# Mutating an antibody Fv against a 4-fold beta flower protein

The target was a 4-fold beta flower protein from Flavobacteriaceae.

Target sequence (residues cited without a prefix): MKTKTITILLFLFSFIQLSAQQITLYNKQDKPVAYIDYDEEVTIFLWNGTPVAFLEEDGDDNLIYGFNGKFMGWYEEGAIYDEKGNVVGVQDREDKIRVKIEPIKGIQGITPIRPISLKFAPMKPIWSRYWSSTPLVDFLSFGKRRF

Starting Fv (heavy chain H: and light chain L:, each numbered sequentially): VH: EVQLQQSGAELVKPGASVKLSCTASGFLTKIQYIHWVKQRPEQGLEWIGRIIPKYGSTKYDPKFQGKATITADTSSNTAYLQLSSLTSEDTAVYYCARGRRFAYWGQGTTLTVSS VL: DIVLTQSQKFMSTSVGDRVSVTCKASQNIYYQLAWYQQKPGQSPKALIYSALIRYSGVPDRFTGSGSGTDFTLTISNVQSEDLAEYFCQQLLRYPFTFGGGTKLEIK

The two are predicted to dock like this:
């Protein structure tokens, strides 16, 4: 195996690893609005880099909490659901083909310290195929810590 | 409740490598964090590192970089801790733990490194 | 690295007593501290997170308190099954370090 082959393999591996650690979240209009950063403690950032929420594990469920400690919804099978079980956002799944070039992300903000306590999650609803009337950006911005 | 089943005790010679396993009773892709922790008598608990299994994202204590390699195989629902170039200092009980807050712990695996 | 110091390595108490296990952080960790119980021959069991919050199923006689650099796990009405080693852990930043442990003996 030549040195050039090893260098190419390491480069491809690094490129793939960076991609796999940030998962884009799209709104109803198929626009990138936010992303999940698994290297940054499973924090949800708006596209401009503002940290707004995080995923909390509860058994096999992924709950969405704001940095204000409030429950916001669920992350299930590549979708974000509100309290009523309506879709608020979707991730880009590997079996989907996207022809649009994504805009450049803003500079990522410093991940806040997680809140001391988290509000109890409500009873899990039945998931709907219908979209929430709340835009994804507004939904996620509710979780911002006020100061 | 999710359970973590760890592999059985290991007796190995210095200089060898070993790969310890931690199998989830549910889907590993639903688990956000798997941590590995070393415990020696009189030395307490040492955090080795963690993996986010779905995406392979790892973090290590610098003391274990080069010594420890954490991986996950989502098809077998198993996370692994590989320890290389074993010495007597690696003799310990090794735990895996689930969740960012270490909410659930495996039963531990005893590793003995002896000539 | 953030160092956690549990100044008492051993403590002895009686059933029905109240005992406090202390943990001091080398720098401000806010509320990012957890407490674990390890009974002889067993793996650690999570008791308290965020310095203050009990996990479900943990008896109310276990209480976490403190913030910043000084933290306490209080066990009221100590029971014979509370014979264990107690560890604190900080979760502010990697590496997630542990305290040295406090072994509680029950007469």
């Amino acid at each position: 195996m030549k040195t050039k082959t090893i260098t190419i393999l390491l480069f491809l591996f690094s490129f793939i690893q960076l991609s796999a650690q940030q998962i884009t979240l799209y709104n109803k209009q198929d626009k990138p609005v936010a992303y999940i950063d698994y290297d940054e403690e499973v924090t949800i950032f708006l596209w401009n880099g503002t940290p707004v929420a995080f995923l909390e594990e509860d058994g096999d469920d992924n709950l969405i909490y704001g940095f204000n400690g409030k429950f916001m919804g669920w992350y299930e099978e590549g979708a974000i659901y509100d309290e009523k079980g309506n879709v608020v956002g979707v991730q880009d799944r590997e079996d989907k083909i996207r022809v649009k070039i994504e805009p450049i992300k803003g500079i990522q903000g410093i991940t806040p310290i997680r809140p001391i306590s988290l509000k109890f999650a409500p009873m899990k609803p039945i998931w709907s195929r219908y979209w929430s009337s709340t835009p994804l950006v507004d939904f996620l911005s509710f979780g911002k810590r006020r100061f | 409740e999710v359970q973590l089943q760890q592999s059985g005790a290991e007796l190995v010679k210095p200089g060898a490598s070993v790969k310890l396993s931690c199998t989830a009773s549910g889907f590993l892709t639903k688990i956000q964090y798997i941590h590995w922790v070393k415990q020696r008598p009189e030395q307490g608990l040492e955090w080795i590192g963690r993996i986010i299994p779905k995406y392979g994202s790892t973090k290590y204590d610098p003391k274990f970089q080069g010594k420890a390699t954490i991986t996950a195989d989502t098809s077998s629902n198993t996370a692994y801790l590989q320890l290389s170039s074993l010495t007597s200092e690696d003799t310990a009980v090794y735990y895996c733990a689930r969740g960012r807050r270490f909410a659930y712990w495996g039963q531990g695996t005893t590793l003995t490194v002896s000539s | 690295d953030i160092v956690l110091t549990q100044s008492q390595k051993f403590m002895s108490t009686s059933v029905g007593d109240r005992v406090s296990v202390t943990c001091k952080a080398s720098q401000n960790i806010y509320y990012q501290l957890a407490w674990y119980q390890q009974k002889p021959g067993q793996s650690p069991k999570a008791l308290i997170y965020s310095a203050l919050i009990r996990y479900s199923g943990v008896p109310d006689r276990f209480t976490g308190s403190g913030s910043g650099t000084d933290f306490t796990l209080t066990i009221s009405n100590v029971q014979s099954e509370d014979l264990a080693e107690y560890f604190c852990q900080q979760l502010l930043r990697y590496p997630f370090t542990f305290g040295g442990g406090t072994k509680l003996e029950i007469k």

All structures and effects on binding described here were computed predictions, not measurements.

1. The first variant carried H:I52L + L:Y94L. In the starting design, H:Ile52 rested against target Tyr38, while L:Tyr94 lay against Glu41 and hydrogen-bonded to it. The pair was predicted to destabilize the complex severely, so the starting design remained the baseline. No reliable binding pose emerged. Leucine cannot replace the tyrosine's hydrogen bond and branches differently from isoleucine, so either mutation could have contributed.

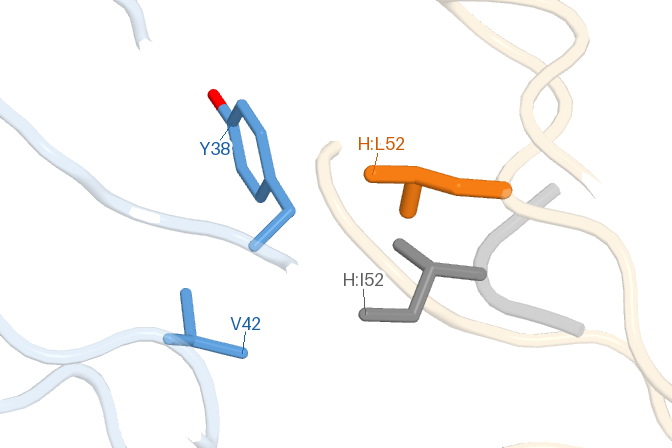
H:I52L beside target Tyr38 and Val42, with the old side chain in gray, the new one in orange and target residues in blue. In every panel, a dashed line is a polar contact in that particular model; some don't hold up in repeat predictions, and the text doesn't count them.

2. Next came H:Q32Y + L:L52I. H:Gln32 had packed against Glu57, and L:Leu52 had only grazed Ile116. This variant was predicted to stabilize the complex and became the baseline. H:Tyr32 stayed on Glu57, whereas L:Ile52 made no consistent contact. Elsewhere, H:Ser57 gained packing and a backbone hydrogen bond with Tyr38, L:Gln32 bonded to the Arg114 backbone, and H:Arg98 lost its salt bridge to Asp60. The benefit may have come from a general settling of the interface, and neither mutation could be credited alone.

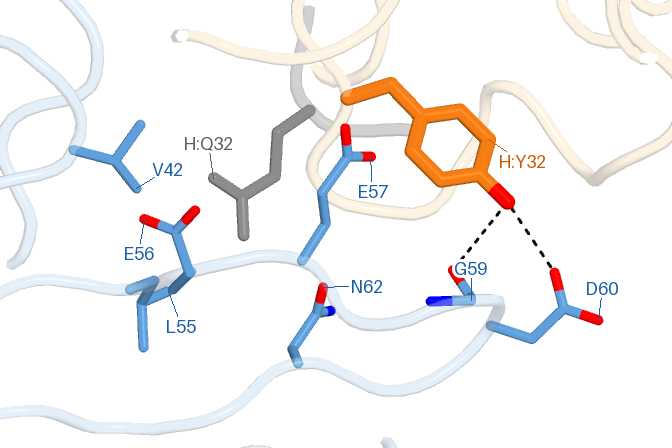
H:Q32Y with target Val42, Leu55, Glu56, Glu57, Asp60 and Asn62.

3. H:Y32V + H:Y33W changed adjacent residues in CDR-H1. H:Tyr32 had touched Glu57, while H:Tyr33 had hydrogen-bonded to Glu41 and leaned on both Glu41 and Val42. The prediction was a more stable complex, and both mutations were carried forward. The new residues preserved those contacts, and H:Trp33 also engaged Glu57 through packing and a hydrogen bond from its own backbone. The H:Arg98 bridge to Asp60 returned, although H:Ile52 came off Tyr38. The larger indole plausibly covered this patch better, perhaps helped by a smaller neighbour.

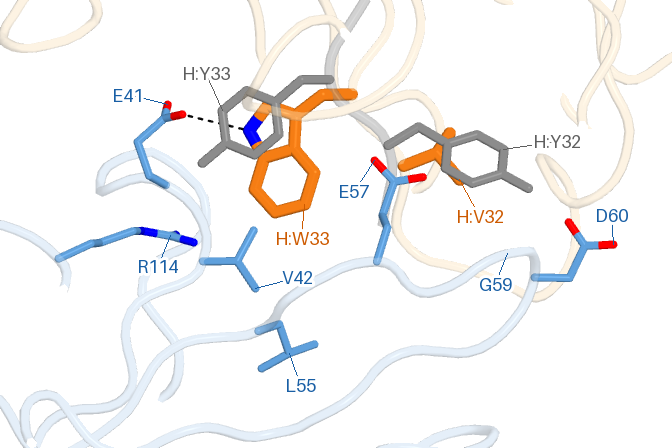
H:Y32V + H:Y33W among target residues including Glu41, Val42, Leu55 and Glu57.

4. In H:G99E + L:S50H, the glycine had only brushed Glu57, and the serine had sat against Ile116 and hydrogen-bonded to its backbone. Predicted stability was essentially unchanged, and the baseline stood. L:His50 reproduced the serine's contacts. H:Glu99 packed against Glu57 and bonded to it through its own backbone, but brought two negative charges together. H:Lys30 gained a hydrogen bond to the Asp60 backbone, while H:Trp33 lost its hold on Glu41. The gains and losses probably cancelled.

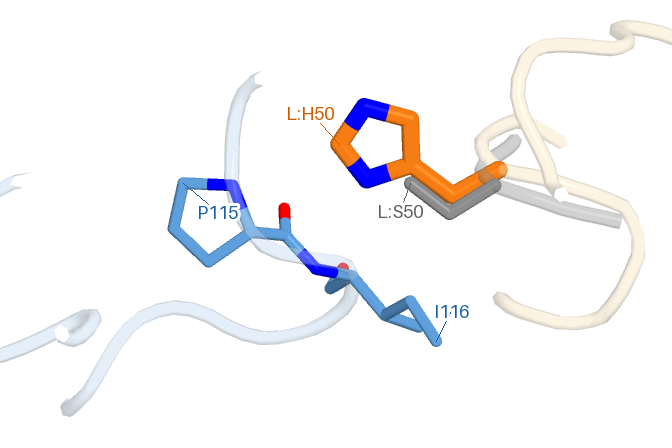
L:S50H next to target Pro115 and Ile116.

5. H:R98I + L:S50H paired the same serine mutation, at Ile116, with a different change in CDR-H3. H:Arg98 had formed salt bridges with Glu57 and Asp60 and a hydrogen bond to the Gly59 backbone. A large destabilization was predicted, and the variant was dropped. It could not be placed reliably on the target. Because the histidine had been tolerated in variant 4, the likelier cause was putting a hydrocarbon side chain where arginine had paired with two carboxylates.

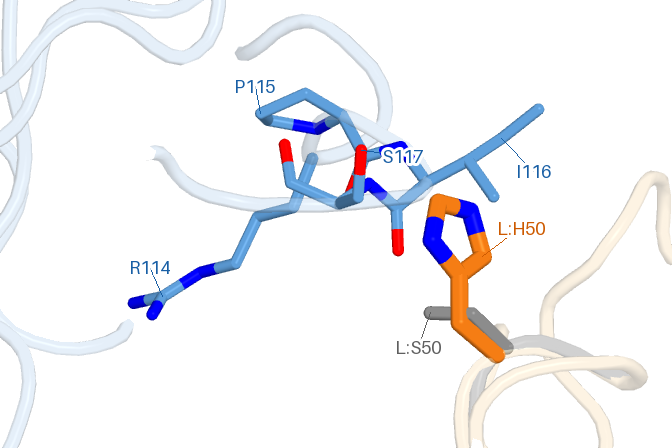
L:S50H near target Arg114, Pro115, Ile116 and Ser117, with the variant superposed on the baseline pose.

6. L:Y94L was then made alone, replacing the CDR-L3 tyrosine that packed against and hydrogen-bonded to Glu41. It was predicted to destabilize the complex and was not kept. The leucine found no lasting contact, and H:Arg100 also lost its salt bridge to Glu41. A new hydrogen bond from H:Tyr55 to target Tyr75 apparently did not compensate. The reach and hydroxyl of L:Tyr94 probably helped organize the side chains around Glu41.

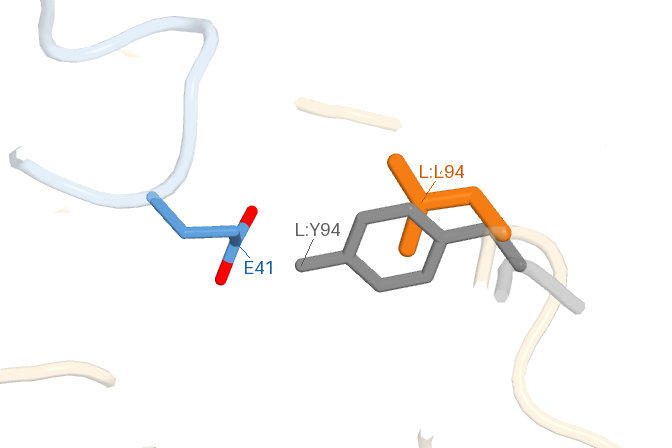
L:Y94L beside target Glu41.

7. H:I31M + L:Y31R altered the first CDR of each chain. H:Ile31 had nestled among Val42, Leu55, Asn62 and Tyr75, with its backbone hydrogen-bonded to Asn62, and L:Tyr31 had covered Ile116. The complex was predicted to be strongly destabilized, leaving the baseline in place. There was no trustworthy pose to inspect. A long, flexible methionine may have fitted the pocket poorly, and a charged arginine may have suited Ile116 badly, but the two effects could not be separated.

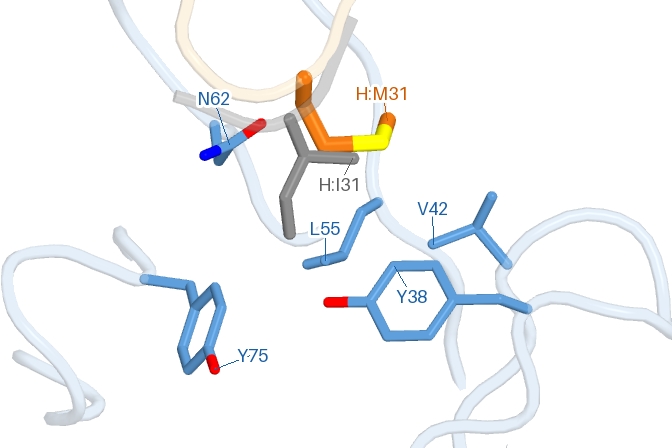
H:I31M among target Tyr38, Val42, Leu55, Asn62 and Tyr75.

8. H:R100Y replaced a CDR-H3 arginine that formed a salt bridge with Glu41 and lay against the target's Arg114. The mutation was predicted to stabilize the complex and joined the baseline. H:Tyr100 packed against both Glu41 and Arg114, and the H:Phe27 backbone gained a hydrogen bond to Asp60. A neutral ring probably suited this spot between opposite charges because it kept the packing without repelling Arg114. That appeared to outweigh the lost salt bridge, even though H:Arg101 now sat close to Arg114.

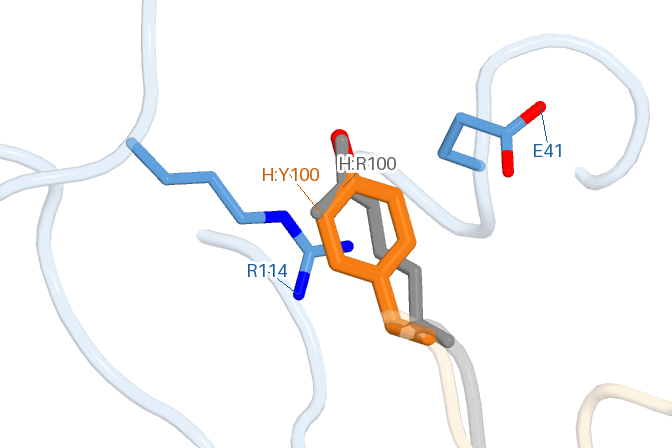
H:R100Y with target Glu41 and Arg114.

9. H:R50Y + H:R98K exchanged two more arginines. H:Arg50 had been paired with Glu41, and H:Arg98 with Glu57, Asp60 and the Gly59 backbone. Together the mutations were predicted to destabilize the complex greatly, and neither was retained. No dependable binding mode was found. Tyrosine removed the charge facing Glu41, and lysine, though still positive, lacks the broad guanidinium group that can engage several partners at once. Either loss might explain the result.

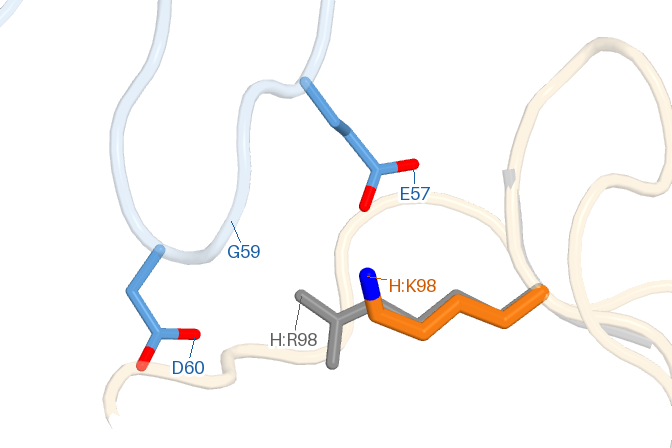
H:R98K near target Glu57, Gly59 and Asp60, with the variant superposed on the baseline pose.

10. H:R50L + L:Y31N revisited the arginine paired with Glu41 and the tyrosine lying over Ile116. Predicted stability fell sharply, so the baseline was kept. The pose was again too uncertain to interpret. Each position had now been changed in two heavily penalized variants, consistent with a need for positive charge at H:50 and a ring at L:31, although neither was tested alone.

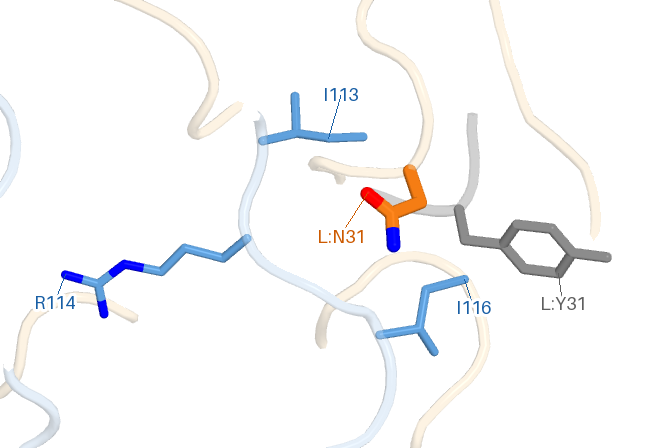
L:Y31N with target Ile113, Arg114 and Ile116.

11. L:Y30F removed the hydroxyl from a CDR-L1 tyrosine that rested on Ile113. It was predicted to leave stability about the same, and the baseline retained tyrosine. L:Phe30 also packed against Ile113, suggesting that the ring made the contact and the hydroxyl added little.

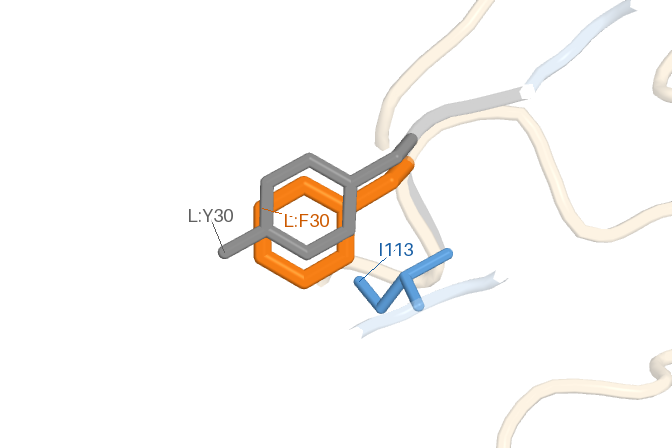
L:Y30F beside target Ile113.

12. H:W33Y restored the original residue where tryptophan had touched Glu41, Val42 and Glu57. The reversion was predicted to destabilize the complex, so tryptophan stayed. H:Tyr33 kept the Glu41 hydrogen bond and the Val42 contact, but lost the packing against both glutamates and the backbone bond to Glu57. H:Phe27 also let go of Asp60, and H:Ile31 of Leu55. This isolated a contribution from tryptophan, whose larger ring probably helped seat the whole of CDR-H1.

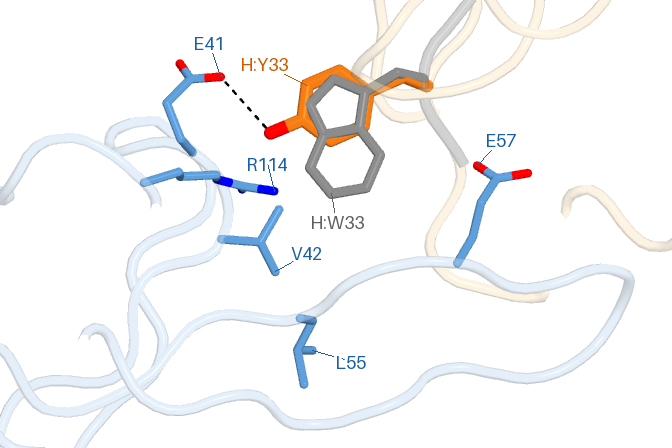
H:W33Y among target Glu41, Val42, Leu55, Glu57 and Arg114.

13. L:Y30R + L:I53L changed the tyrosine on Ile113 and an isoleucine that only skimmed Ile116 and Ser117. The prediction was a much less stable complex, and the variant was set aside. The Fv adopted a different pose, with L:Arg30 in marginal contact with Glu77 and Asp92 and L:Leu53 making no persistent contact. Since phenylalanine had been tolerated at L:30, loss of the ring on Ile113 was a plausible cause, though L:I53L could not be excluded.

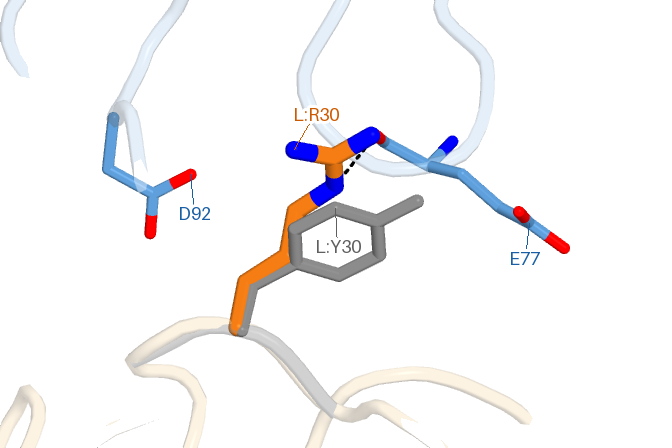
L:Y30R near target Glu77 and Asp92, with the baseline binder superposed on the variant's pose.

14. H:I31L substituted an isomer for the isoleucine enclosed by Val42, Leu55, Asn62 and Tyr75. It was predicted to destabilize the complex severely and was not adopted. Leucine kept the other pocket contacts, including the backbone bond to Asn62, but no longer touched Tyr75. H:Phe27 lost its bond to Asp60, and H:Trp33 its packing against Glu41. These modest changes only partly explained so large an effect. The pocket may favor isoleucine's β-branched shape, which the methionine of variant 7 also lacked.

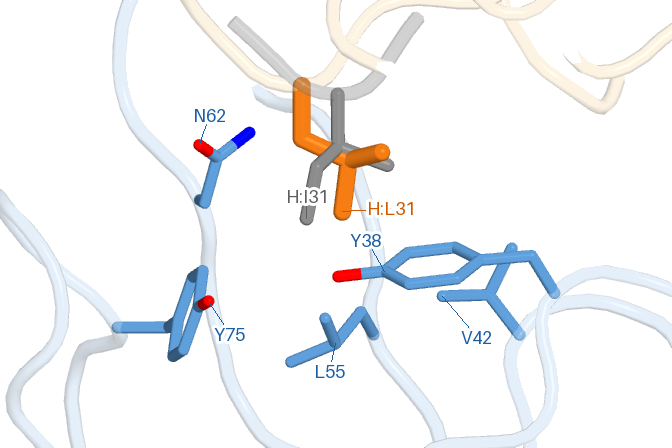
H:I31L among target Tyr38, Val42, Leu55, Asn62 and Tyr75.

The best design overall was variant 8, which differed from the start by H:Q32V + H:Y33W + H:R100Y + L:L52I. Its interface was modelled with confidence, and its complex was predicted to be far more stable than the starting one.

Final Fv: VH: EVQLQQSGAELVKPGASVKLSCTASGFLTKIVWIHWVKQRPEQGLEWIGRIIPKYGSTKYDPKFQGKATITADTSSNTAYLQLSSLTSEDTAVYYCARGYRFAYWGQGTTLTVSS VL: DIVLTQSQKFMSTSVGDRVSVTCKASQNIYYQLAWYQQKPGQSPKALIYSAIIRYSGVPDRFTGSGSGTDFTLTISNVQSEDLAEYFCQQLLRYPFTFGGGTKLEIK

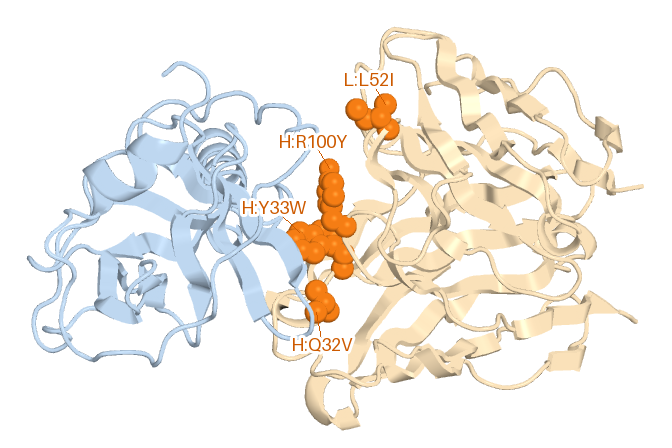
The whole final complex, with the target in pale blue, the binder in pale orange and side chains that differ from the start as orange spheres.

Against the target's acidic residues, the predictions favored positive side chains: H:Arg98 at Glu57 and Asp60, and H:Arg50 at Glu41, though both were mutated only alongside other positions. H:Lys30 and H:Arg101 made further, untested salt bridges with Glu76 and Glu56. Around Glu41, large aromatics able to donate a hydrogen bond did best, namely tryptophan at H:33 and tyrosine at L:94. At H:100, where Arg114 adjoined Glu41, neutral tyrosine was preferred to another positive charge.

On the nonpolar surfaces, the predictions favored isoleucine at H:31 in the pocket lined by Val42, Leu55 and Tyr75. Less directly, they supported rings at L:30 and L:31 over Ile113 and Ile116, with either tyrosine or phenylalanine serving at L:30. They argued against replacing those rings with charged or small polar residues, removing the arginines at H:50 and H:98, shrinking the aromatics around Glu41, or treating leucine as equivalent to isoleucine at H:31.